Reading the mutations of a minibinder against molybdenum cofactor cytidylyltransferase

The target is molybdenum cofactor cytidylyltransferase from an Acidobacteriota bacterium, possibly a single domain of it, and the binder is an 85-residue minibinder. All structures and binding effects here are computed, and experiments might show something different.

Target sequence: MKRVAGLILAAGKSERMGSPKPLLRIYGRTFLEHIASEAQQSNLTEVKIVLGFRAELILERLPQLRQYVIINPKYEKGQLSSLISGLKTLEGASLDGVMPFLVDHPFVNRQLINQLVDSFSNHDNPIVTPTYRKKRGHPLIFGDELFPELLNAPVDQGAQVVVRKYQDKILHVETDEAGILLDIDTPKAYQEYVLNRRTLNGD

Starting design: SEEEEALLALLRERTLDFEDRQLFYLEYREAYEKRKAAREGGDDEEEGEKDKERFEEYKEFFGVILERYEKFLERFRREMRRVRQ

Backbone model:
């Protein structure tokens, strides 16, 4: 089985939410706690959390996560700067890939993570991404052959530059998980997809 | 009892979450009022209107949070009476 590390990218500002997204709640836990718990109970080799904006507040609320935390002081340069910060701490860990988690995509579970790691392990594709009804979602896996390219990518253009360059080599893993397409970046999205979420069982 | 202890733990969790959301709303409101006051001597009308729209959206959002917490408290009181009878 290939060795894949999880990197939870939780360093960004939450300007449209008015509060730190990592501390918003879903399933009785904060987004950060939920993502970390599912990732830690998966087939990932290890899990790290990249904080930046209001890192001290987040750690005060969630002190049990401190041992997994990396601080990115350059978080204002964008998500790619946080991914780079995390990758640098993983140098020498003999990883085959990395799975970044976006804290504004809290709809992850260990079964989805394991499915992606299994698919990555059984193929030679440099990128693995889940799909729902043929639309790409999150989280994805970058193979280690892409680490130098990620580390040298223009920080202001984001990891999508690398994803687009290799789009013909992406392994698509079709799922029934609609949540891989959903991001929580506004109060309206939070109300619709978290507070008022209607499910076959819930509402 | 175990059921009473579970209800009290849920109350603690929901109250701590509400207190954080209230704190964040009050911080956001204070920052907005400071930006608004600083603009009274300026001429950036378009940025001020966008800032006001974002604040009003967040204020409405906090209103929803408050209402849900109040409804939770009503349910909690009803359940605690049932358990303690």
């Amino acid at each position: 089985m290939k060795r894949v590390a999880g990197l939870i990218l939780a360093a960004g500002k939450s300007e449209r939410m008015g509060s730190p997204k990592p501390l918003l709640r879903i399933y009785g836990r904060t987004f950060l706690e939920h993502i970390a718990s599912e990732a830690q109970q998966s087939n990932l080799t290890e899990v790290k959390i990249v904080l930046g904006f209001r890192a001290e507040l987040i750690l005060e609320r969630l002190p049990q996560l401190r041992q997994y935390v990396i601080i990115n002081p350059k978080y204002e340069k964008g998500q790619l700067s946080s991914l780079i910060s995390g990758l640098k701490t993983l140098e020498g860990a003999s990883l085959d890939g990395v799975m970044p988690f976006l804290v504004d995509h809290p709809f992850v579970n260990r079964q989805l993570i394991n499915q992606l790691v299994d698919s990555f392990s059984n193929h030679d594709n440099p990128i693995v991404t889940p799909t729902y009804r043929k639309k790409r979602g999150h989280p994805l896996i970058f193979g280690d052959e892409l680490f130098p390219e990620l580390l040298n990518a223009p920080v202001d253009q984001g990891a999508q530059v690398v994803v687009r360059k290799y789009q013909d080599k992406i392994l698509h893993v079709e799922t029934d998980e609609a949540g891989i397409l959903l991001d929580i970046d506004t109060p309206k999205a939070y109300q619709e997809y978290v507070l008022n979420r209607r499910t076959l069982n819930g509402d | 009892s175990e059921e009473e202890e579970a209800l009290l733990a849920l109350l603690r969790e929901r109250t701590l979450d509400f207190e954080d959301r209230q704190l964040f709303y009050l911080e956001y409101r204070e920052a907005y009022e400071k930006r608004k006051a600083a603009r009274e001597g300026g001429d950036d009308e378009e940025e001020g209107e966008k800032d006001k729209e974002r604040f009003e959206e967040y204020k409405e959002f906090f209103g929803v949070i408050l209402e849900r917490y109040e409804k939770f408290l009503e349910r909690f009181r009803r359940e605690m009476r049932r358990v303690r009878q």

The starting design meets the target with two helices. On binder helix 1, E13 and D17 form salt bridges with target R25, D20 with target R61, and E27 with target R54. Among these acids, binder F24 rests against target S19, P20, L23 and L57, while binder Y28 lies on target G18.

On binder helix 2, Y58 covers the target's loop residue G18 and the neighboring M17. Binder F61 lies against target P187, Y190 and Q191, and binder V64 also touches Q191. Binder R68 leans on target L195 and hydrogen-bonds to its backbone and to target N196.

Each variant is made from the working design, meaning the best so far, and is compared with it. All mutations are in the binder.

What does D17→N do on helix 1?

Result: Predicted affinity falls, and the starting design stays. Binder D17 lies against target R25 and forms a salt bridge with it. Asparagine has nearly the same shape but no charge, so losing that attraction is a plausible cause. The variant cannot be placed reliably on the target, which leaves its contacts unknown.

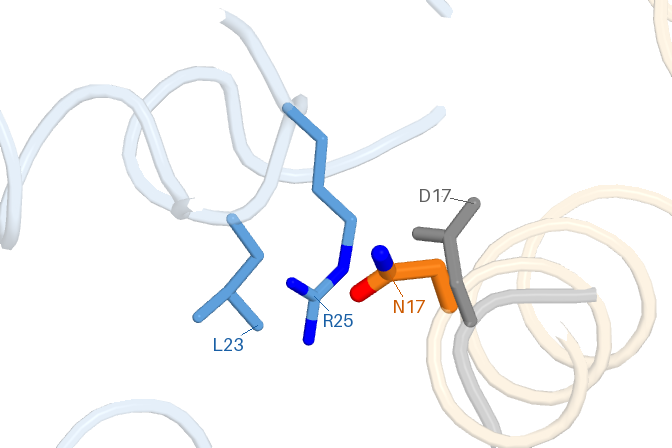
D17→N near target L23 and R25, with the variant laid onto the earlier design's pose, the old side chain in gray, the new one in orange and target residues in blue. Dashes in these pictures mark polar contacts in a single prediction; the text goes by what most predictions agree on, which may be fewer bonds.

How does the design respond to R14→E on helix 1 with E67→R on helix 2?

Result: The pair is predicted to be beneficial, and both mutations enter the working design. Neither position holds a steady contact with the target before or after, so direct contacts do not explain the gain. An acid at binder position 14 might suit the arginine-rich surface facing helix 1, but the two charge reversals cannot be judged separately.

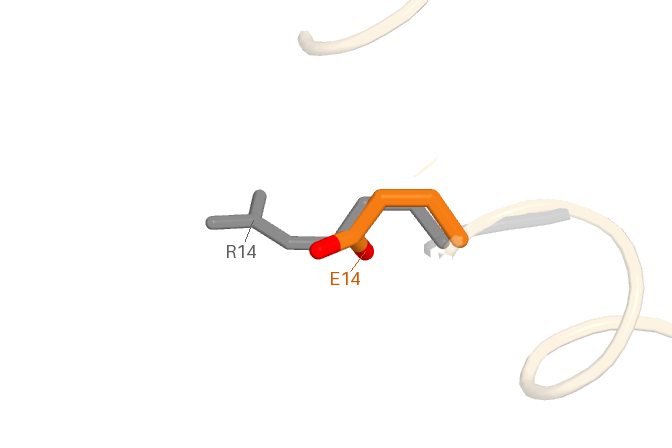
R14→E, with no target residue near enough to be drawn.

What happens with F24→W on helix 1 and I65→M on helix 2?

Result: The predicted effect is negative, and neither is kept. Binder W24 meets target S19, P20 and L57, just as F24 does in the working design. Binder I65 only grazes target L195, and methionine grazes both L195 and Y190. Elsewhere, binder D20 stops packing against target R61. The larger ring may be nudging helix 1, though this variant alone cannot say which mutation is responsible.

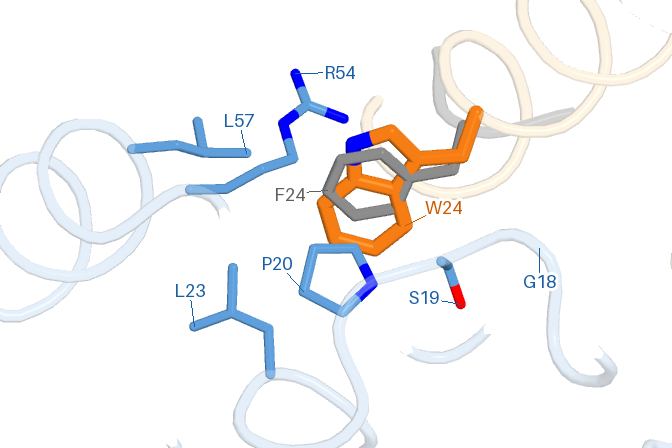
F24→W among target G18, S19, P20, L23, R54 and L57.

What comes of combining L16→Q and E33→L on helix 1 with I65→M?

Result: Predicted affinity rises sharply, and all three are carried forward. Binder L16 has no steady partner, whereas glutamine lies against target R61, a reasonable neighbor for a long polar side chain. Binder position 33 stays out of contact, and M65 again brushes target Y190 and L195.

The hold on the target's loop also changes. Binder R21 gains a hydrogen bond to target S19, and binder Y58 gains one to the backbone of target G18 while leaving M17. These new polar contacts may underlie the gain, but no single mutation can take the credit.

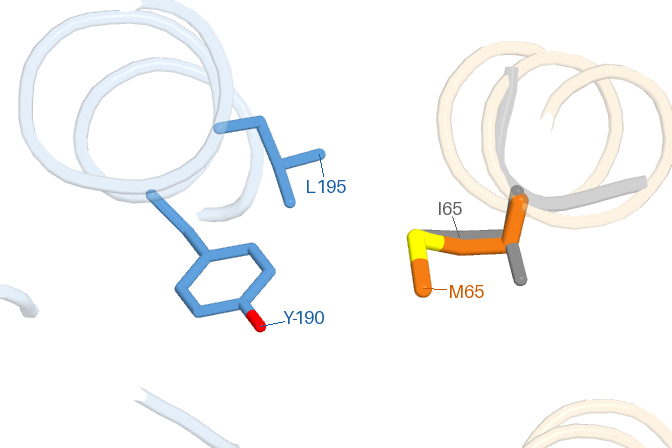
I65→M beside target Y190 and L195.

How do Q16→T on helix 1 and R75→K on helix 2 fare together?

Result: They are predicted to be deleterious and are dropped. Binder Q16 rests on target R61, which the shorter, branched threonine hardly reaches. Binder position 75 has no steady contact with either side chain, and binder Y58 regains its contact with target M17. Lost reach at position 16 is the more visible explanation, although a contribution from R75→K is possible.

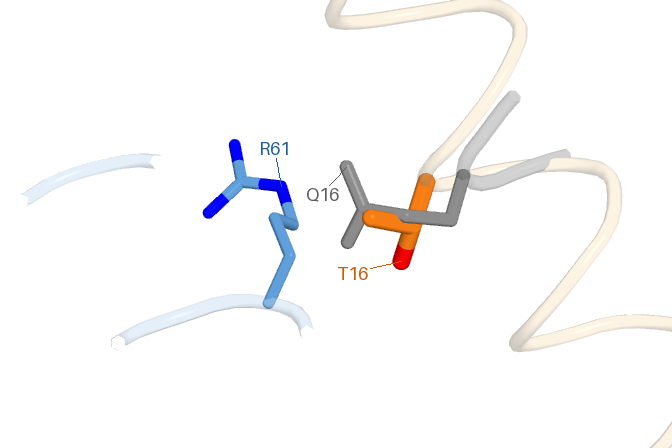
Q16→T beside target R61.

What does F24→W do by itself?

Result: The predicted effect is strongly negative, so F24 stays. Tryptophan keeps the phenylalanine's contacts with target S19, P20 and L57 and adds target L23, while binder Y58 picks up target M17. Touching more of the target therefore need not mean a better fit. The contacts do not explain the loss, but the bulkier indole may sit awkwardly in a space that suits a phenyl ring.

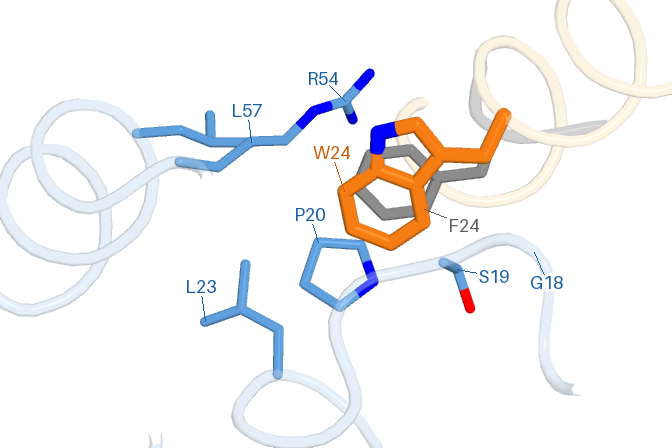
F24→W with target G18, S19, P20, L23, R54 and L57 around it.

What follows from R68→V on helix 2?

Result: Predicted affinity falls, and the working design keeps its arginine. Binder R68 lies against target L195 but also close to the positive charge of target R198. Valine removes that possible repulsion, yet makes no steady contact of its own. The hydrogen bond from binder R21 to target S19 disappears too, while binder Y58 gains packing on target M17 and binder M65 on target Y190. The arginine's reach seems to be worth more than its charge costs.

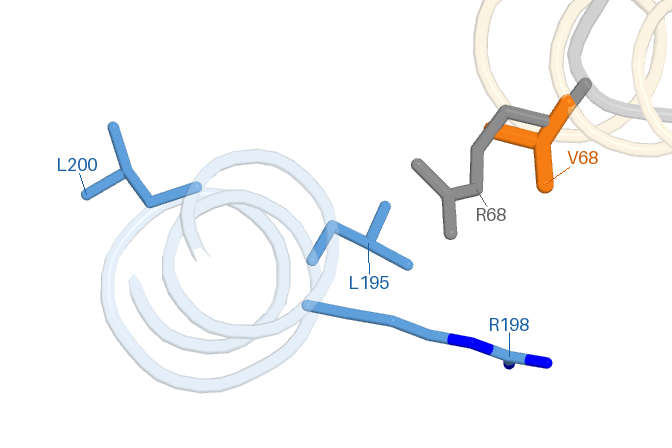
R68→V near target L195, R198 and L200.

What is the effect of R21→K on helix 1 with M65→T on helix 2?

Result: The combination is predicted to be highly deleterious, and it is set aside. In the working design, binder R21 hydrogen-bonds to target S19, and binder M65 lightly touches target Y190 and L195. Lysine keeps the charge but lacks arginine's broad hydrogen-bonding group, and threonine is shorter and more polar than methionine. Either could matter, and the variant gives no dependable placement from which to read new contacts.

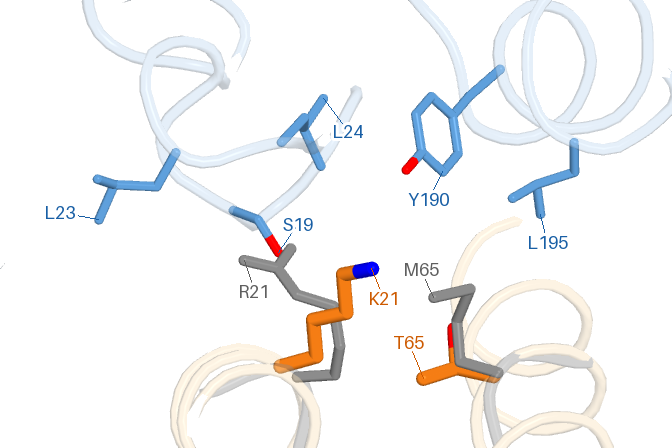
R21→K and M65→T, shown with target S19, L23, L24, Y190 and L195.

What about L26→A on helix 1?

Result: Predicted affinity rises, and A26 joins the working design. Neither leucine nor alanine makes steady contact with the target here, so the interface offers no explanation. Alanine is small and readily forms helices, and the benefit may come indirectly through the binder's own structure.

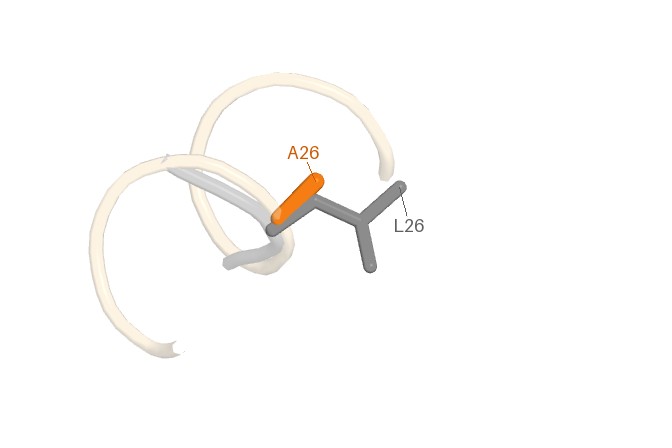
L26→A, with no target residue within drawing range.

How does F24→W behave now that A26 is in place?

Result: Predicted affinity drops steeply, and the mutation is not kept. Binder W24 still touches target S19 and P20, but trades L57 for target L23. Binder Q16 loses its contact with target R61, and binder R21 its hydrogen bond to target S19. This pattern suggests that making room for the larger ring disturbs other parts of helix 1.

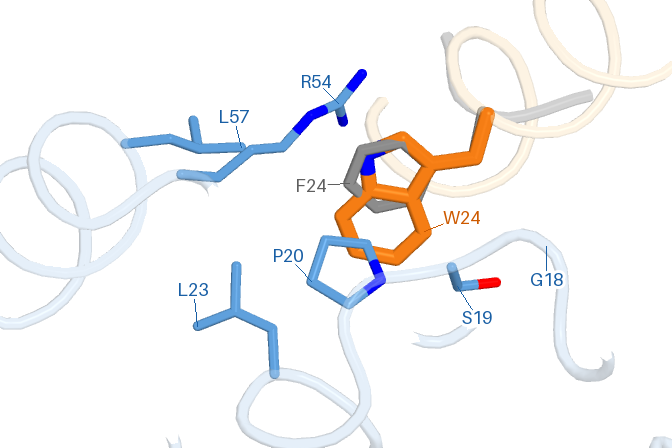
F24→W shown against target G18, S19, P20, L23, R54 and L57.

What does the binder's L23→Y do on helix 1?

Result: It is predicted to be deleterious, so the leucine remains. An aromatic ring can stack against arginine, but the tyrosine only skims target R54, as the leucine does. It adds bulk without gaining a firm contact, and the reason for the loss is not evident from the interface.

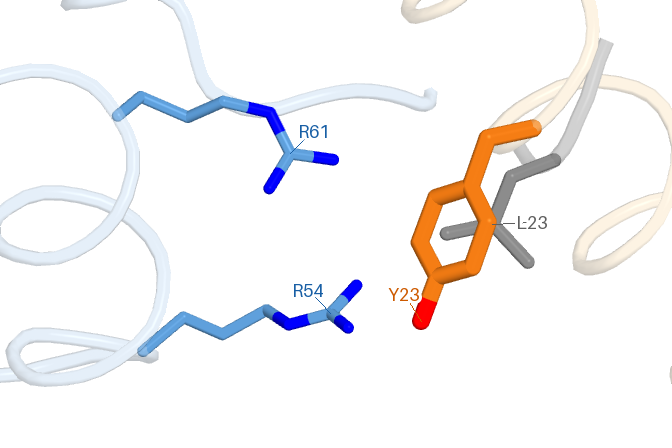
Binder L23→Y near target R54 and R61.

What happens when D17→N and F24→W are combined with D43→G in a binder loop?

Result: The predicted effect is strongly negative, and the working design is unchanged. Before mutation, binder D17 lies on target R25, binder F24 on target S19, P20 and L57, and binder D43 has no steady partner. No trustworthy bound arrangement emerges for the variant. Both helix 1 mutations have already lowered predicted affinity on their own, so the loss says little about the glycine.

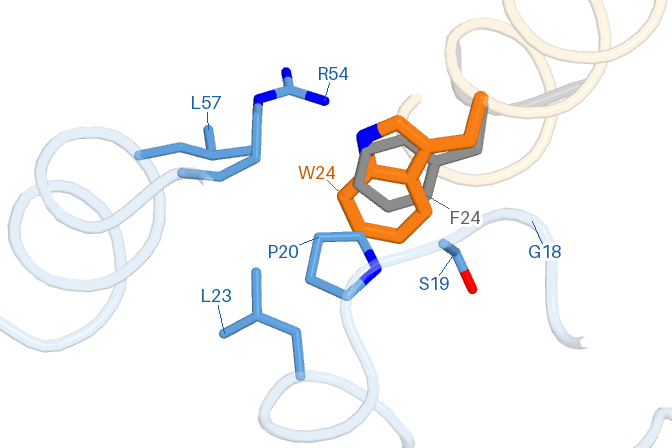
F24→W in the neighborhood of target G18, S19, P20, L23, R54 and L57.

And with D17→N and F24→W alongside M80→I on helix 2?

Result: Predicted affinity falls a long way, and none of the three is retained. Binder N17 lies against target R25 as the aspartate does, though without its charge. Binder W24 exchanges target L57 for target L23, and binder position 80 remains out of contact.

Binder E13, E57 and V64 gain packing against target R25, P187 and Q191, respectively. Meanwhile, binder Q16 leaves target R61, and binder Y58 loses its hydrogen bond to the backbone of target G18. The added packing apparently does not compensate, though the blame cannot be divided among the mutations.

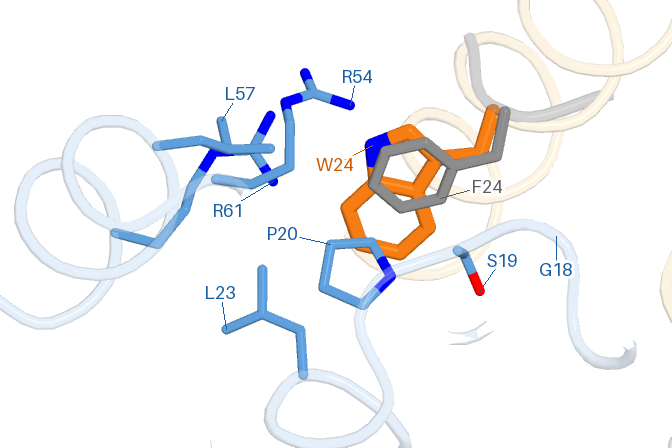
F24→W with target G18, S19, P20, L23, R54, L57 and R61.

How does S1→G, at the binder's N-terminus, fare with F24→W?

Result: The pair is predicted to be strongly deleterious and is left out. Binder position 1 has no steady contact as serine or glycine. Binder W24 keeps target S19 and P20 and again swaps L57 for target L23, while binder E57 gains a contact with target P187. Given its behavior alone, tryptophan is the likelier cause.

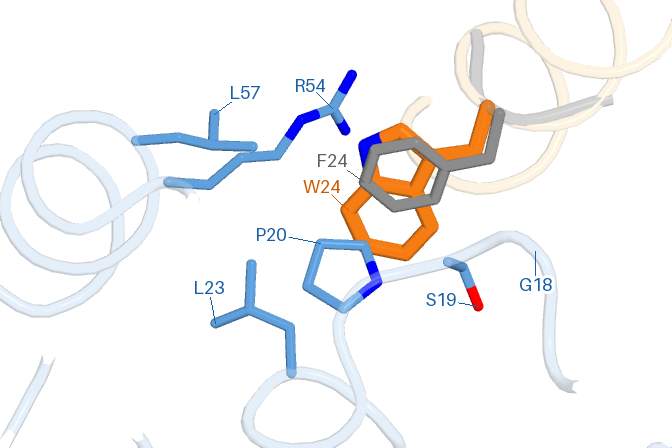
F24→W next to target G18, S19, P20, L23, R54 and L57.

What does M65→W do on helix 2?

Result: The predicted effect is large and negative, so M65 stays. Methionine just brushes target Y190 and L195, whereas tryptophan presses against Y190 alone. At the same time, binder Y58 loses its hydrogen bond to the backbone of target G18. The rigid ring may shift helix 2 in a way that flexible methionine does not.

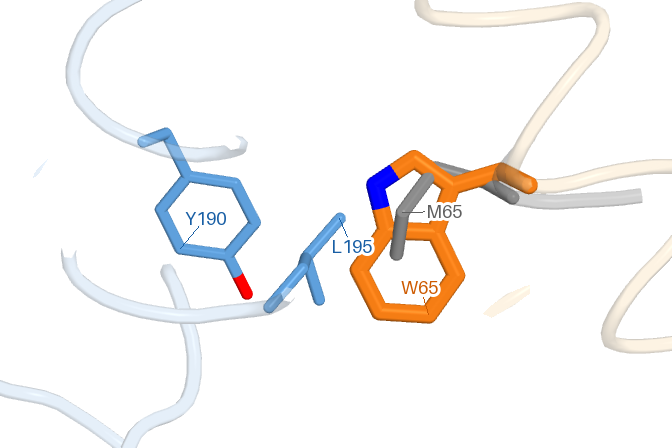
M65→W beside target Y190 and L195.

The best design overall carries R14→E, L16→Q, L26→A, E33→L, I65→M and E67→R. Its predicted affinity is far above that of the starting design, and its interface is modelled with confidence. In this model, binder E14 joins E13 in forming a salt bridge with target R25, a contact not seen when the mutation first appears.

Final design: SEEEEALLALLREETQDFEDRQLFYAEYREAYLKRKAAREGGDDEEEGEKDKERFEEYKEFFGVMLRRYEKFLERFRREMRRVRQ

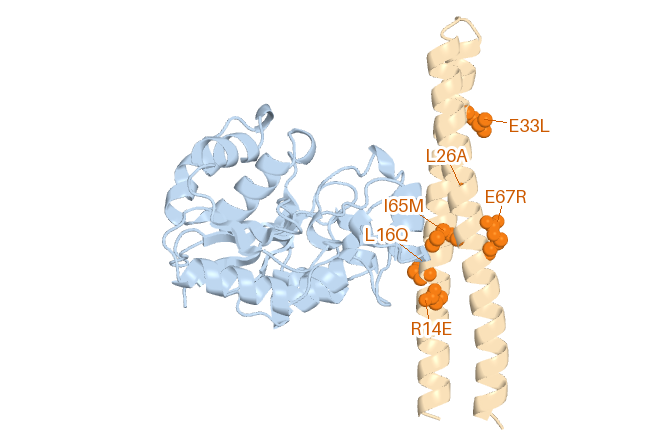
The whole final complex, with the target in pale blue, the binder in pale orange and side chains that differ from the start as orange spheres.

For this target, the predictions favor an acidic helix 1 facing the target's arginines: binder E13, E14 and D17 toward R25, D20 toward R61, and E27 toward R54. They favor phenylalanine at binder position 24, against target S19, P20 and L57. Less certainly, since these are changed only in combination, they favor a long polar side chain at binder position 16 to reach target R61, and arginine at 21 to hydrogen-bond with target S19.

Binder Y28 and Y58 cover target G18, and binder F61 spans target M17, P187, Y190 and Q191, although none of these aromatics is varied. Near target L195, the predictions favor a flexible hydrophobic side chain at binder position 65 and the reach of arginine at 68. Away from the target, they prefer alanine to leucine at binder position 26. They weigh against tryptophan at binder positions 24 and 65, tyrosine at 23, asparagine in place of the acid at 17, and shortening 68 to valine.